# Reading an interface: a three-helix minibinder on a proline-rich patch

The target is an allophanate hydrolase C-terminal domain-containing protein. The binder covers a mostly apolar patch of it. At the centre, target residues G13, L14, P15 and L16 lead into N17 and Y18. To one side lie G43, P44 and K45, and to the other W119, L123 and Q127. Charge is sparse: K45 is positive and E22, beside Y18, is negative.

The binder is a 63-residue minibinder with three helices. Helix 1 and the loop after it face P15, W119 and L123. Helix 2 runs over P44, L16 and Y18. Helix 3 crosses L14, P15, Y18 and E22.

The structures and the binding changes alike are computed by a model that scores predicted interfaces; none is measured.

Target sequence: MFQLAVAGAHLTGLPLNYQLTELGAKLVKTVRTAPVYKMYSLGPKPALIRQPEGTPGGSLELELWEMPIEKVGFFLRDGVKEPLGIGDVLLEEGSVVKGFIGEAYAVAAAPDITHHGGWRAYLAASQK

Starting binder sequence: MRRRRLRGLSEDELYDAFVREMERAGYSRAAAEEEADWFREESPESVRYFRRSLESMLEVVDQ

Modelled complex:
């Protein structure tokens, strides 16, 4: 099994979650990043950006999914698109998992939404 | 609100339903249309992808 942290469009109930479940992925739990990230809105998707050492960041809510390892190549091909990629994500309890990260160039003009604490909370604030 | 079958919907109808469900989930119309346009333009099977996404989102709402 391969574990993957997702931050936005692949969250349960959101538009790309089917890309996980159709590959036999299962939700493990909700997790949070260590407080060294910023999150930006790209419109339909967030970008998670690790901050430089010593620079303040936030702790962002993610979902941790597990997927059959033989399906990972299909997910990378079909479910991961520029300006997002897959890299190491540091969790609040100190472990590292693979997860969605953003390219730095994509956030230059993007709104910083870190203070909401996660994509779901950001969307909920937009409904009200 | 929505229990109707998706299999009989045209691509335009599926596009509109997808945008509405994204708006219900808190996306701006602009963000929802951007994602829907991506499905339409980047996928030769856009109808299938709209339906799969809608079924997944509506299943959670209906629970």
């Amino acid at each position: 099994m391969f574990q993957l942290a997702v931050a936005g469009a692949h969250l349960t109930g959101l538009p790309l979650n089917y890309q996980l479940t159709e590959l036999g992925a299962k939700l493990v739990k909700t997790v949070r990043t260590a407080p060294v990230y910023k999150m930006y809105s790209l419109g339909p998707k967030p970008a998670l950006i690790r901050q430089p050492e010593g620079t303040p960041g936030g702790s962002l809510e993610l979902e941790l999914w597990e997927m059959p390892i033989e399906k990972v190549g299909f997910f990378l091909r079909d479910g991961v698109k520029e300006p997002l990629g897959i890299g190491d994500v540091l969790l609040e309890e100190g472990s590292v998992v693979k997860g969605f990260i953003g390219e730095a160039y994509a956030v230059a003009a993007a709104p910083d939404i870190t203070h909401h604490g996660g994509w779901r909370a950001y969307l909920a604030a937009s409904q009200k | 609100m929505r229990r109707r079958r998706l299999r009989g919907l045209s691509e335009d109808e599926l596009y509109d339903a997808f945008v509405r469900e994204m708006e219900r989930a808190g996306y701006s119309r602009a963000a929802a249309e951007e994602e829907a346009d991506w499905f339409r333009e980047e996928s030769p099977e856009s109808v299938r992808y709209f339906r799969r996404s809608l079924e997944s989102m509506l299943e959670v709402v209906d629970q």

Each variant below is built on the current lead, the best design so far. At first, that is the starting binder.

## Helix 2 over P44, L16 and Y18

Problem: Binder residue E35, on helix 2, packs against target P44 and forms a salt bridge with target K45. What does E35→I do, trading charge for a greasy side chain?

Solution: The variant is predicted to bind better, and it becomes the current lead. I35 keeps the packing on P44 but gives up the salt bridge. Probably an apolar side chain suits the proline well enough to outweigh the lost charge pair.

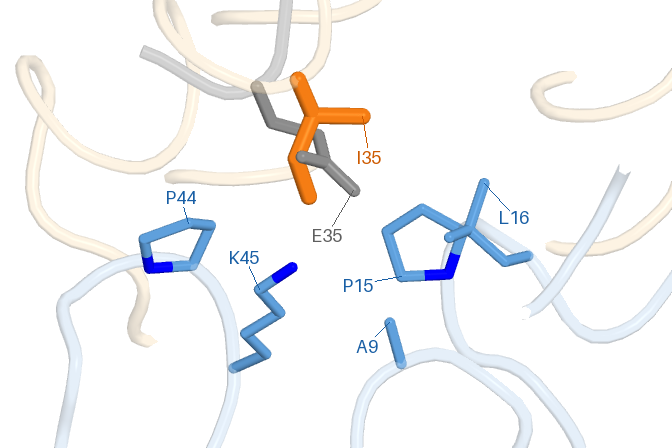
Close-up of E35→I near target P44 and K45, with the old side chain in gray, the new one in orange and the target's residues in blue. Here and below, any dashes link polar atoms that lie close in one sampled model; the discussion ignores those that don't recur across predictions.

Problem: Further along helix 2, binder F39 packs on target L16 and Y18. Can a flexible, unbranched side chain do the same work, as in F39→M?

Solution: This change is predicted to impair binding, so the current lead stays. M39 only grazes Y18 and loses L16. Binder Y49 picks up packing on Y18, but that does not make up the difference. The likely cost is the ring's broad apolar surface.

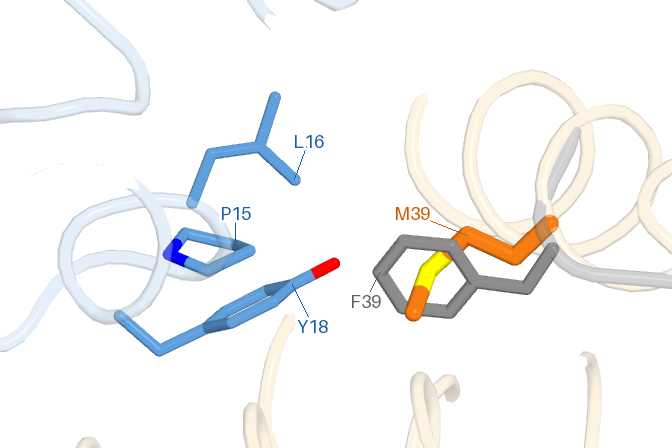
Close-up of F39→M beside target P15, L16 and Y18.

## The loop, helix 3 and helix 1 around P15

Problem: Binder S53, on helix 3, packs on target Y18 while its side chain hydrogen-bonds to the backbone of P15. G26, in the loop, lightly touches L123, S126 and Q127. What follows from G26→S with S53→Q?

Solution: The pair is predicted to be highly damaging, and the current lead stays. The model finds no placement it trusts, so there are no new contacts to read. Glutamine is polar like serine but longer, and may not fit so close to P15. The two changes cannot be separated here.

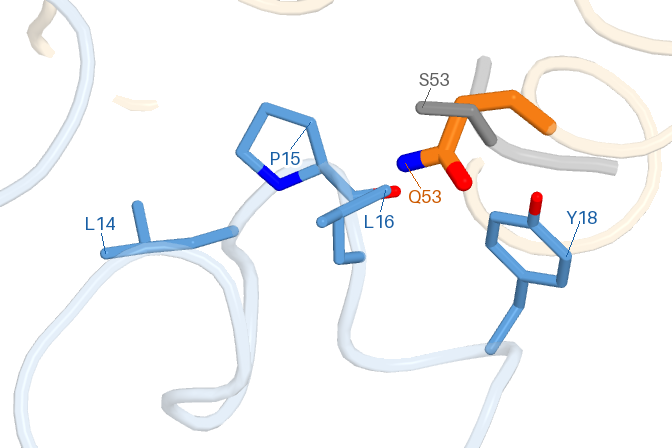
Close-up of S53→Q near target L14, P15, L16 and Y18.

Problem: Two other helix 3 positions change together: V47→P, at a residue with no steady target contact, and S56→I, at one that brushes target N17 and Y18. Does the added apolar bulk at 56 help?

Solution: Together they are predicted to bind far worse, and the current lead is kept. Again the complex has no reliable placement. Proline tends to disrupt helices, which makes V47→P a plausible culprit, but this variant does not test S56→I by itself.

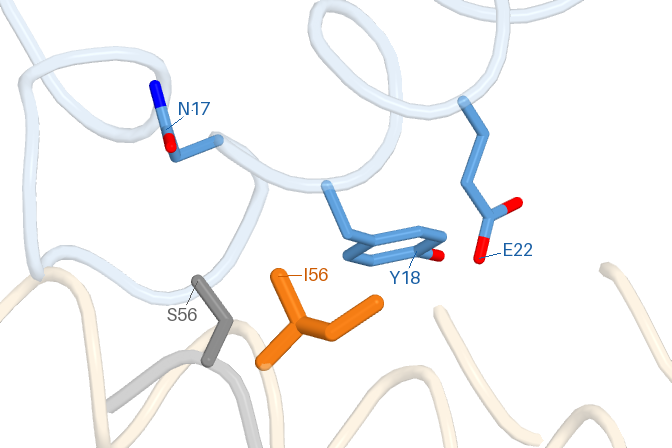
Close-up of S56→I laid onto the current lead's pose, with target N17, Y18 and E22.

Problem: Binder Y27, in the loop, packs on target P15, P44, W119 and L123 and hydrogen-bonds to W119. Near the end of helix 1, the backbone of R24 hydrogen-bonds to Q127. What if these become R24→P and Y27→L?

Solution: The effect is predicted to be strongly deleterious, and nothing is carried forward. No dependable pose emerges. Leucine is apolar but cannot replace tyrosine's ring or hydroxyl, and proline constrains the backbone, so either change could contribute.

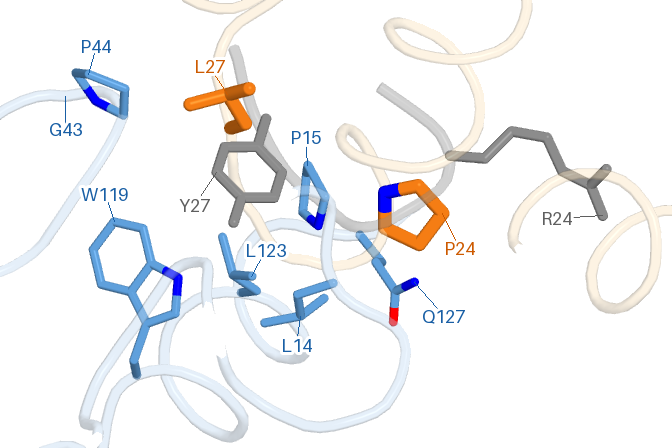
Close-up of R24→P and Y27→L laid onto the current lead's pose, around target P15, P44, W119, L123 and Q127.

Problem: Now three contact residues change: M22→R, on helix 1, where methionine packs on target P15; A31→G, on helix 2, where alanine packs on G43 and P44; and S53→E, at the serine beside P15 and Y18. Can the patch accept the new charges?

Solution: Binding is predicted to be far worse, and the current lead stands. The model cannot place this binder with confidence. Putting charge against an apolar proline is a likely problem, though the share of each change is unknown.

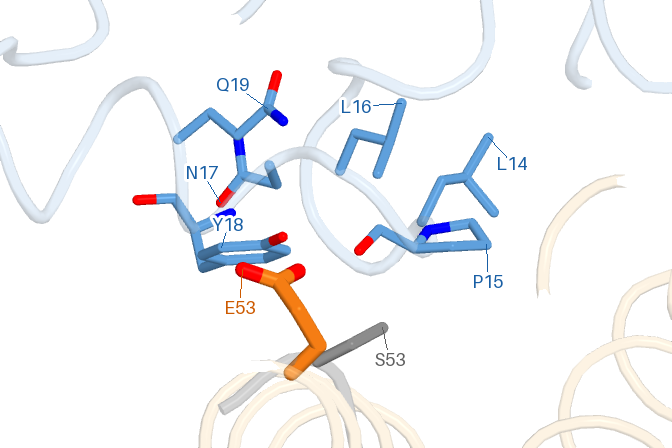
Close-up of S53→E laid onto the current lead's pose, near target P15, N17 and Y18.

## L14 and P15 from helix 3 and helix 1

Problem: Binder M57, on helix 3, packs on target L14 and P15. What does the short, polar side chain of M57→S do there?

Solution: It is predicted to impair binding severely, so the current lead stays. S57 makes a hydrogen bond to the backbone of G13 but loses the packing on L14 and P15. Elsewhere, I35 gains P15 and V60 gains T12, while Y27 loses its hydrogen bond to W119. The missing apolar surface is the probable main cost.

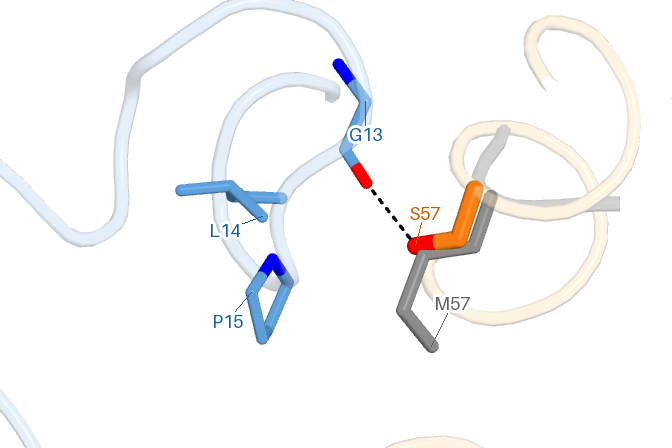
Close-up of M57→S near target G13, L14 and P15.

Problem: Return to F39, which packs on target L16 and Y18. Does a branched apolar side chain, F39→L, serve better than methionine did?

Solution: It too is predicted to bind worse, and the current lead is unchanged. L39 still reaches both L16 and Y18, but only lightly. As with methionine, the reduced packing surface probably matters.

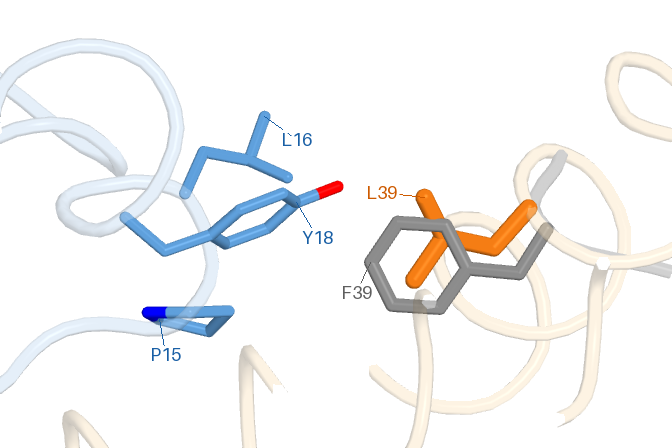
Close-up of F39→L beside target P15, L16 and Y18.

Problem: Binder F18, on helix 1, packs on target P15. Consider F18→Y, which adds a hydroxyl, together with S53→R, which puts a long, charged side chain on helix 3.

Solution: The combination is predicted to be highly damaging and is dropped. Y18 of the binder merely grazes P15, and R53 has no lasting contact. Nearby, R52 loses its packing on target Y18 and E22, and M57 loses L14. Arginine's size and charge may be what disturbs helix 3, but the pair leaves this open.

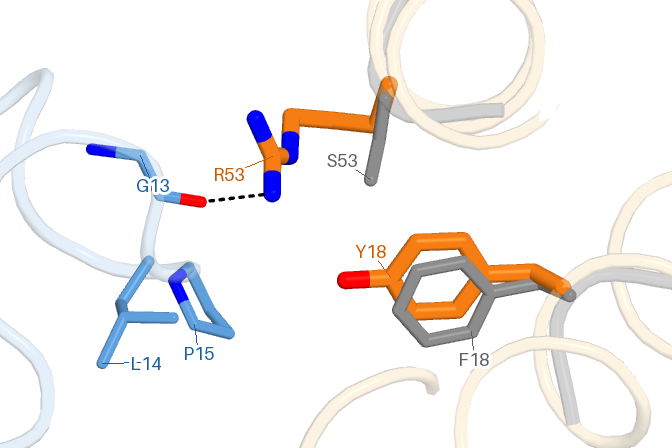
Close-up of F18→Y and S53→R, with the old binder laid onto the new pose, near target G13, L14 and P15.

Problem: What if S53 changes alone, and to another small polar residue, as in S53→N?

Solution: Even this is predicted to bind far worse, and the current lead remains. The model no longer gives a trustworthy pose. With nothing else altered, the fault lies with this substitution; asparagine is polar but bulkier than serine, so space may be tight.

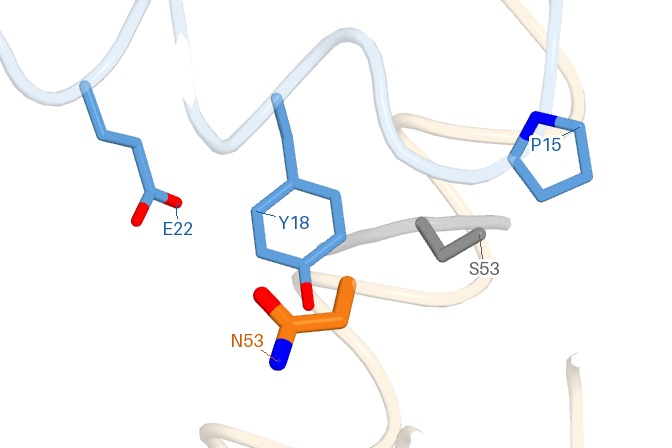
Close-up of S53→N laid onto the current lead's pose, near target P15, Y18 and E22.

Problem: Helix 1 touches target P15 through both F18 and M22. What happens with F18→M and M22→Y, which leave one aromatic and one methionine but in swapped places?

Solution: The swap is predicted to be strongly deleterious, and the current lead holds. No settled pose results, so the contacts cannot say why. Similar overall composition is evidently not enough in this prediction; which position matters more is unresolved.

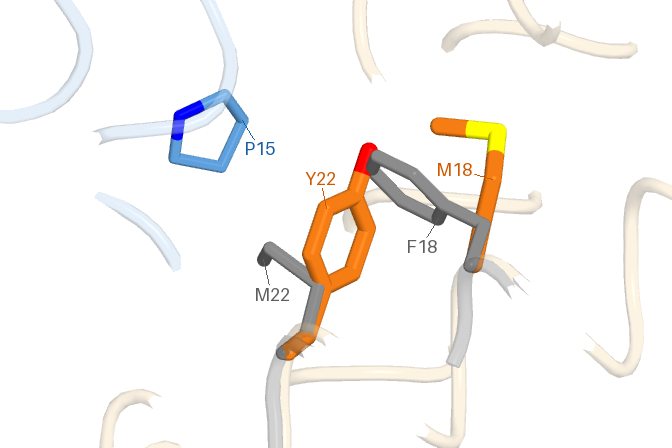
Close-up of F18→M and M22→Y near target P15.

Problem: Three changes spread across two helices: A25→N, where alanine lightly touches target L123 and Q127; A31→H, where alanine packs on G43 and P44; and F39→Y, at the ring on L16 and Y18. Do larger, more polar side chains help?

Solution: Binding is predicted to suffer greatly, and the current lead stays. N25 gains L14, H31 keeps only G43, and Y39 just brushes L16. E23, S53 and S56 gain contacts, but F18 and Y27 lose P15 and E34 loses P44. The added polarity may suit this apolar surface poorly, though no single change can be blamed.

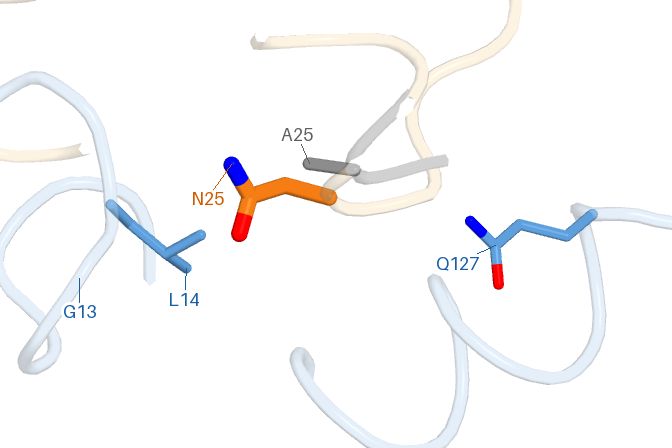
Close-up of A25→N near target G13, L14 and Q127.

## From the L123 edge to the G13–Y18 stretch

Problem: Position 25 changes again, now as A25→I, alongside W38→Q on helix 2. In the current lead, A25 lightly touches target L123 and Q127, and W38 packs on P44 and K45.

Solution: This variant is predicted to improve binding and becomes the current lead. I25 reaches lightly across G13, L14, P15, L123, A124 and Q127, whereas Q38 has no steady contact. The wider apolar reach at 25 may compensate for the lost tryptophan packing, but the two effects are not isolated.

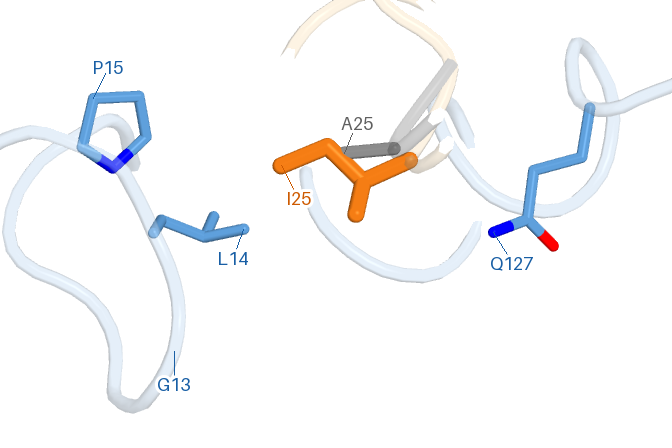
Close-up of A25→I near target G13, L14, P15 and Q127.

Problem: Next come F39→I and E42→Q on helix 2 and S56→I on helix 3. F39 packs on target L16 and Y18, E42 has no steady contact, and S56 lightly touches G13, L14 and Y18. Is this exchange worthwhile?

Solution: It is predicted to be advantageous, and all three changes are carried forward. I39 touches L16 and Y18 only lightly, but I56 packs on G13, N17 and Y18. I25 also gains packing on L14 and L123 and a backbone hydrogen bond to Q127, while R52 loses its salt bridge and packing with E22. Added apolar contact is a reasonable explanation, with credit shared among the changes.

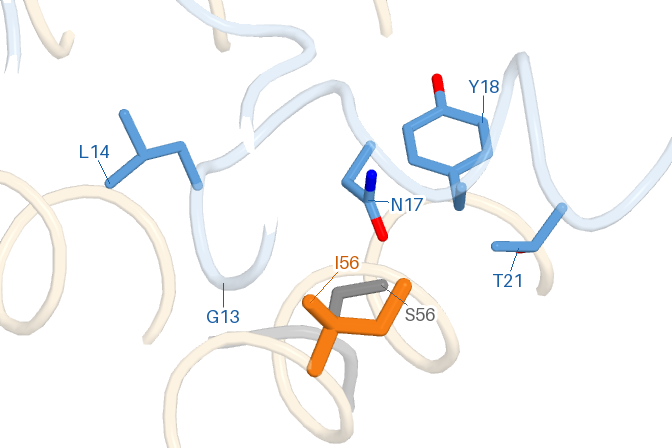
Close-up of S56→I near target G13, L14, N17 and Y18.

## Y18, E22 and their neighbours

Problem: Binder Y49, on helix 3, packs on target Y18. What if Y49→A removes its ring while A30→S and A31→E alter helix 2? A30 has no steady contact; A31 packs on G43 and P44.

Solution: The trio is predicted to bind far worse, and the current lead stays. E31 loses its target contact, and A49 packs on E22 instead of Y18. I39 gains Y18, but R48 loses its salt bridge with E22 and I25 its backbone hydrogen bond to Q127. Losing the ring at 49 and adding charge at 31 are both plausible causes.

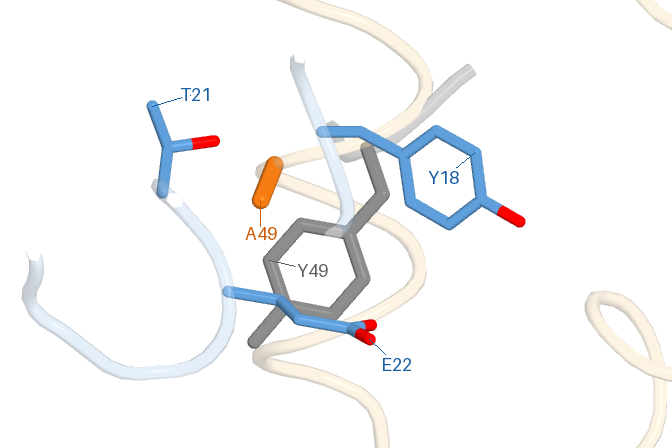
Close-up of Y49→A, with the old binder laid onto the new pose, near target Y18, T21 and E22.

Problem: How much does Y49→A matter by itself?

Solution: A great deal: alone, it is predicted to be severely damaging, and the current lead is retained. The pose shifts, leaving A49 lightly touching L14 and L123. R24 loses its backbone hydrogen bond to Q127, and I25 loses its packing on L14 and L123. Alanine probably offers too little surface to hold the Y18 side in place.

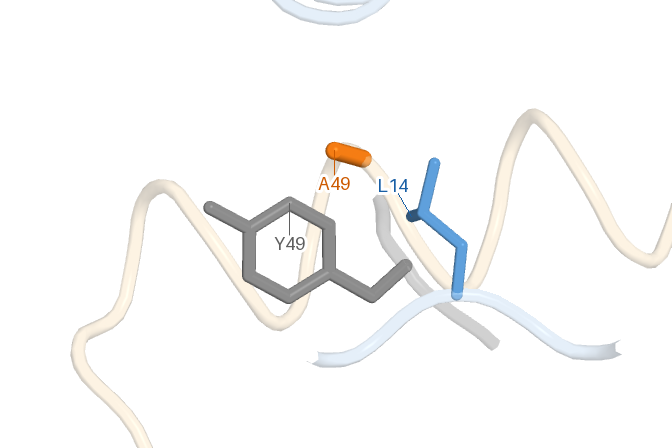
Close-up of Y49→A, with the old binder laid onto the new pose, near target L14.

Problem: Can the new side chains be trimmed or swapped? Try I35→V, Q38→L and I56→V. In the current lead, I35 packs on target L16 and P44, Q38 on K81, and I56 on G13, N17 and Y18.

Solution: The set is predicted to be neutral overall, so the current lead stays. V35 keeps L16 but loses P44, L38 has no steady contact, and V56 keeps G13 and N17 but not Y18. R52 regains its salt bridge with E22, which may offset some of the lost packing.

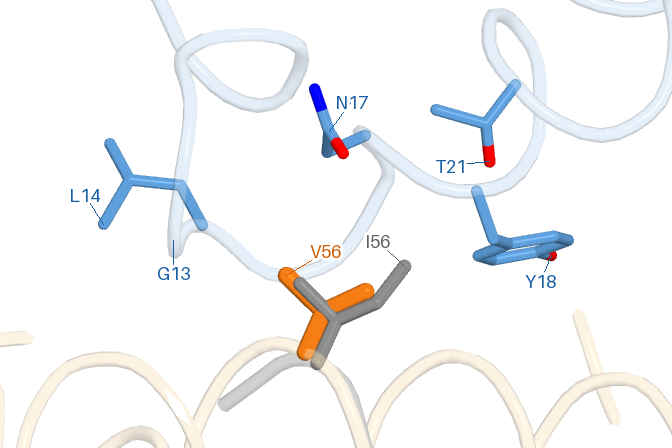
Close-up of I56→V near target G13, L14, N17 and Y18.

Problem: Keep I56→V, but combine it with Q38→E and with Y27→V in the loop, where tyrosine packs on target P15, P44, W119 and L123 and bonds to W119. Is the result still tolerated?

Solution: No: it is predicted to bind far worse, and the current lead is kept. The modelled pose is unreliable. Valine lacks tyrosine's ring and hydroxyl, a likely weakness, but the new charge at 38 also differs from the previous variant.

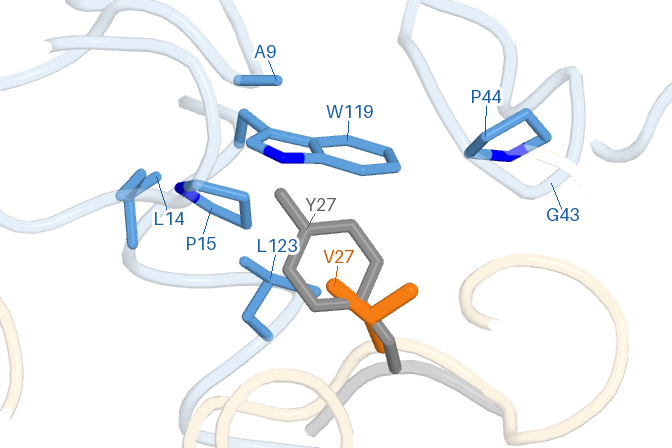
Close-up of Y27→V laid onto the current lead's pose, near target P15, P44, W119 and L123.

Problem: S53 both packs on target Y18 and hydrogen-bonds to the P15 backbone. Could S53→M replace that bond with more apolar packing?

Solution: This single change is predicted to be highly deleterious, and the current lead remains. M53 does pack on P15 and Y18, and I35 gains P15, but the hydrogen bond is gone and I25 loses L14, L123 and Q127. A larger side chain without serine's polarity appears to be a poor exchange.

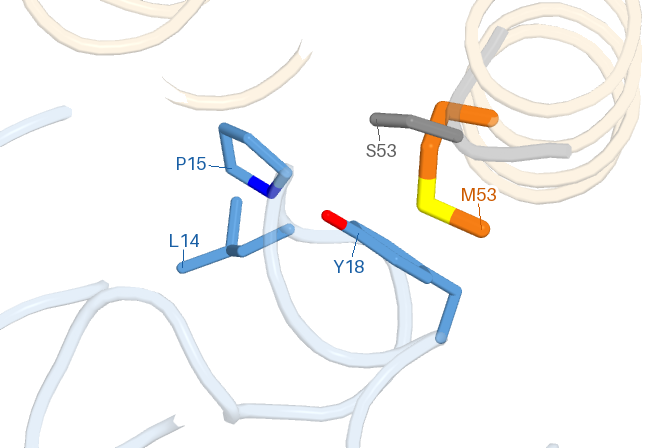
Close-up of S53→M near target L14, P15 and Y18.

## The whole interface

The overall best design is the current lead that carries E35→I, A25→I, W38→Q, F39→I, E42→Q and S56→I. It is predicted to bind far better than the starting binder, with a confidently modelled interface. Whether it binds in reality is unknown.

Final binder sequence: MRRRRLRGLSEDELYDAFVREMERIGYSRAAAEEIADQIREQSPESVRYFRRSLEIMLEVVDQ

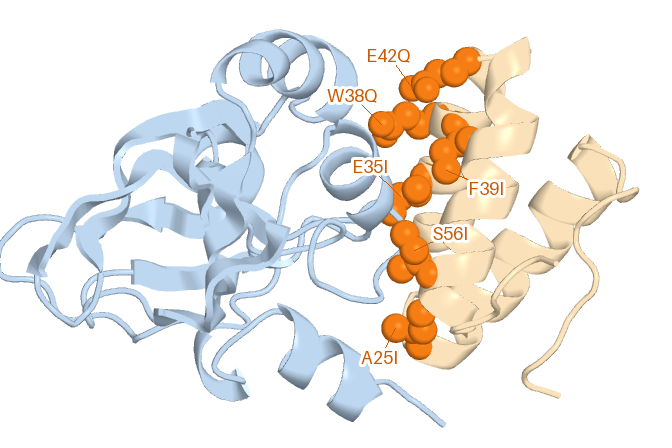
The whole final complex, with the target in pale blue, the binder in pale orange and the side chains that differ from the start as orange spheres.

## What this target wants from a binder

The predictions favor apolar side chains over the target's L14–P15–L16 stretch and P44. Binder M57 should stay apolar, and isoleucine suits position 35. Isoleucine at 25 and 56 appears in improving combinations, so support for each is good but shared. F18 and M22 also face P15; every change tried there failed, though always in company.

Keep S53: asparagine and methionine each fail alone, and the larger or charged alternatives fail in combinations. A small side chain that bonds to the P15 backbone seems to be needed. Keep an aromatic ring at Y49 against target Y18. Tyrosine at 27 is also favored for its packing and its bond to W119, although its replacements were never tested alone.

Position 39 depends on context: methionine and leucine alone weaken predicted binding, yet isoleucine belongs to an improving set. Position 38 tolerates glutamine, and leucine within a neutral set. At A31, glycine, histidine and glutamate all appear only in failing combinations, so a small alanine is the cautious choice.

Above all, the predictions advise against bulk or charge at 53, loss of the ring at 49 and polar replacement of M57. Proline within the helices is also a risk, though its effect was never isolated.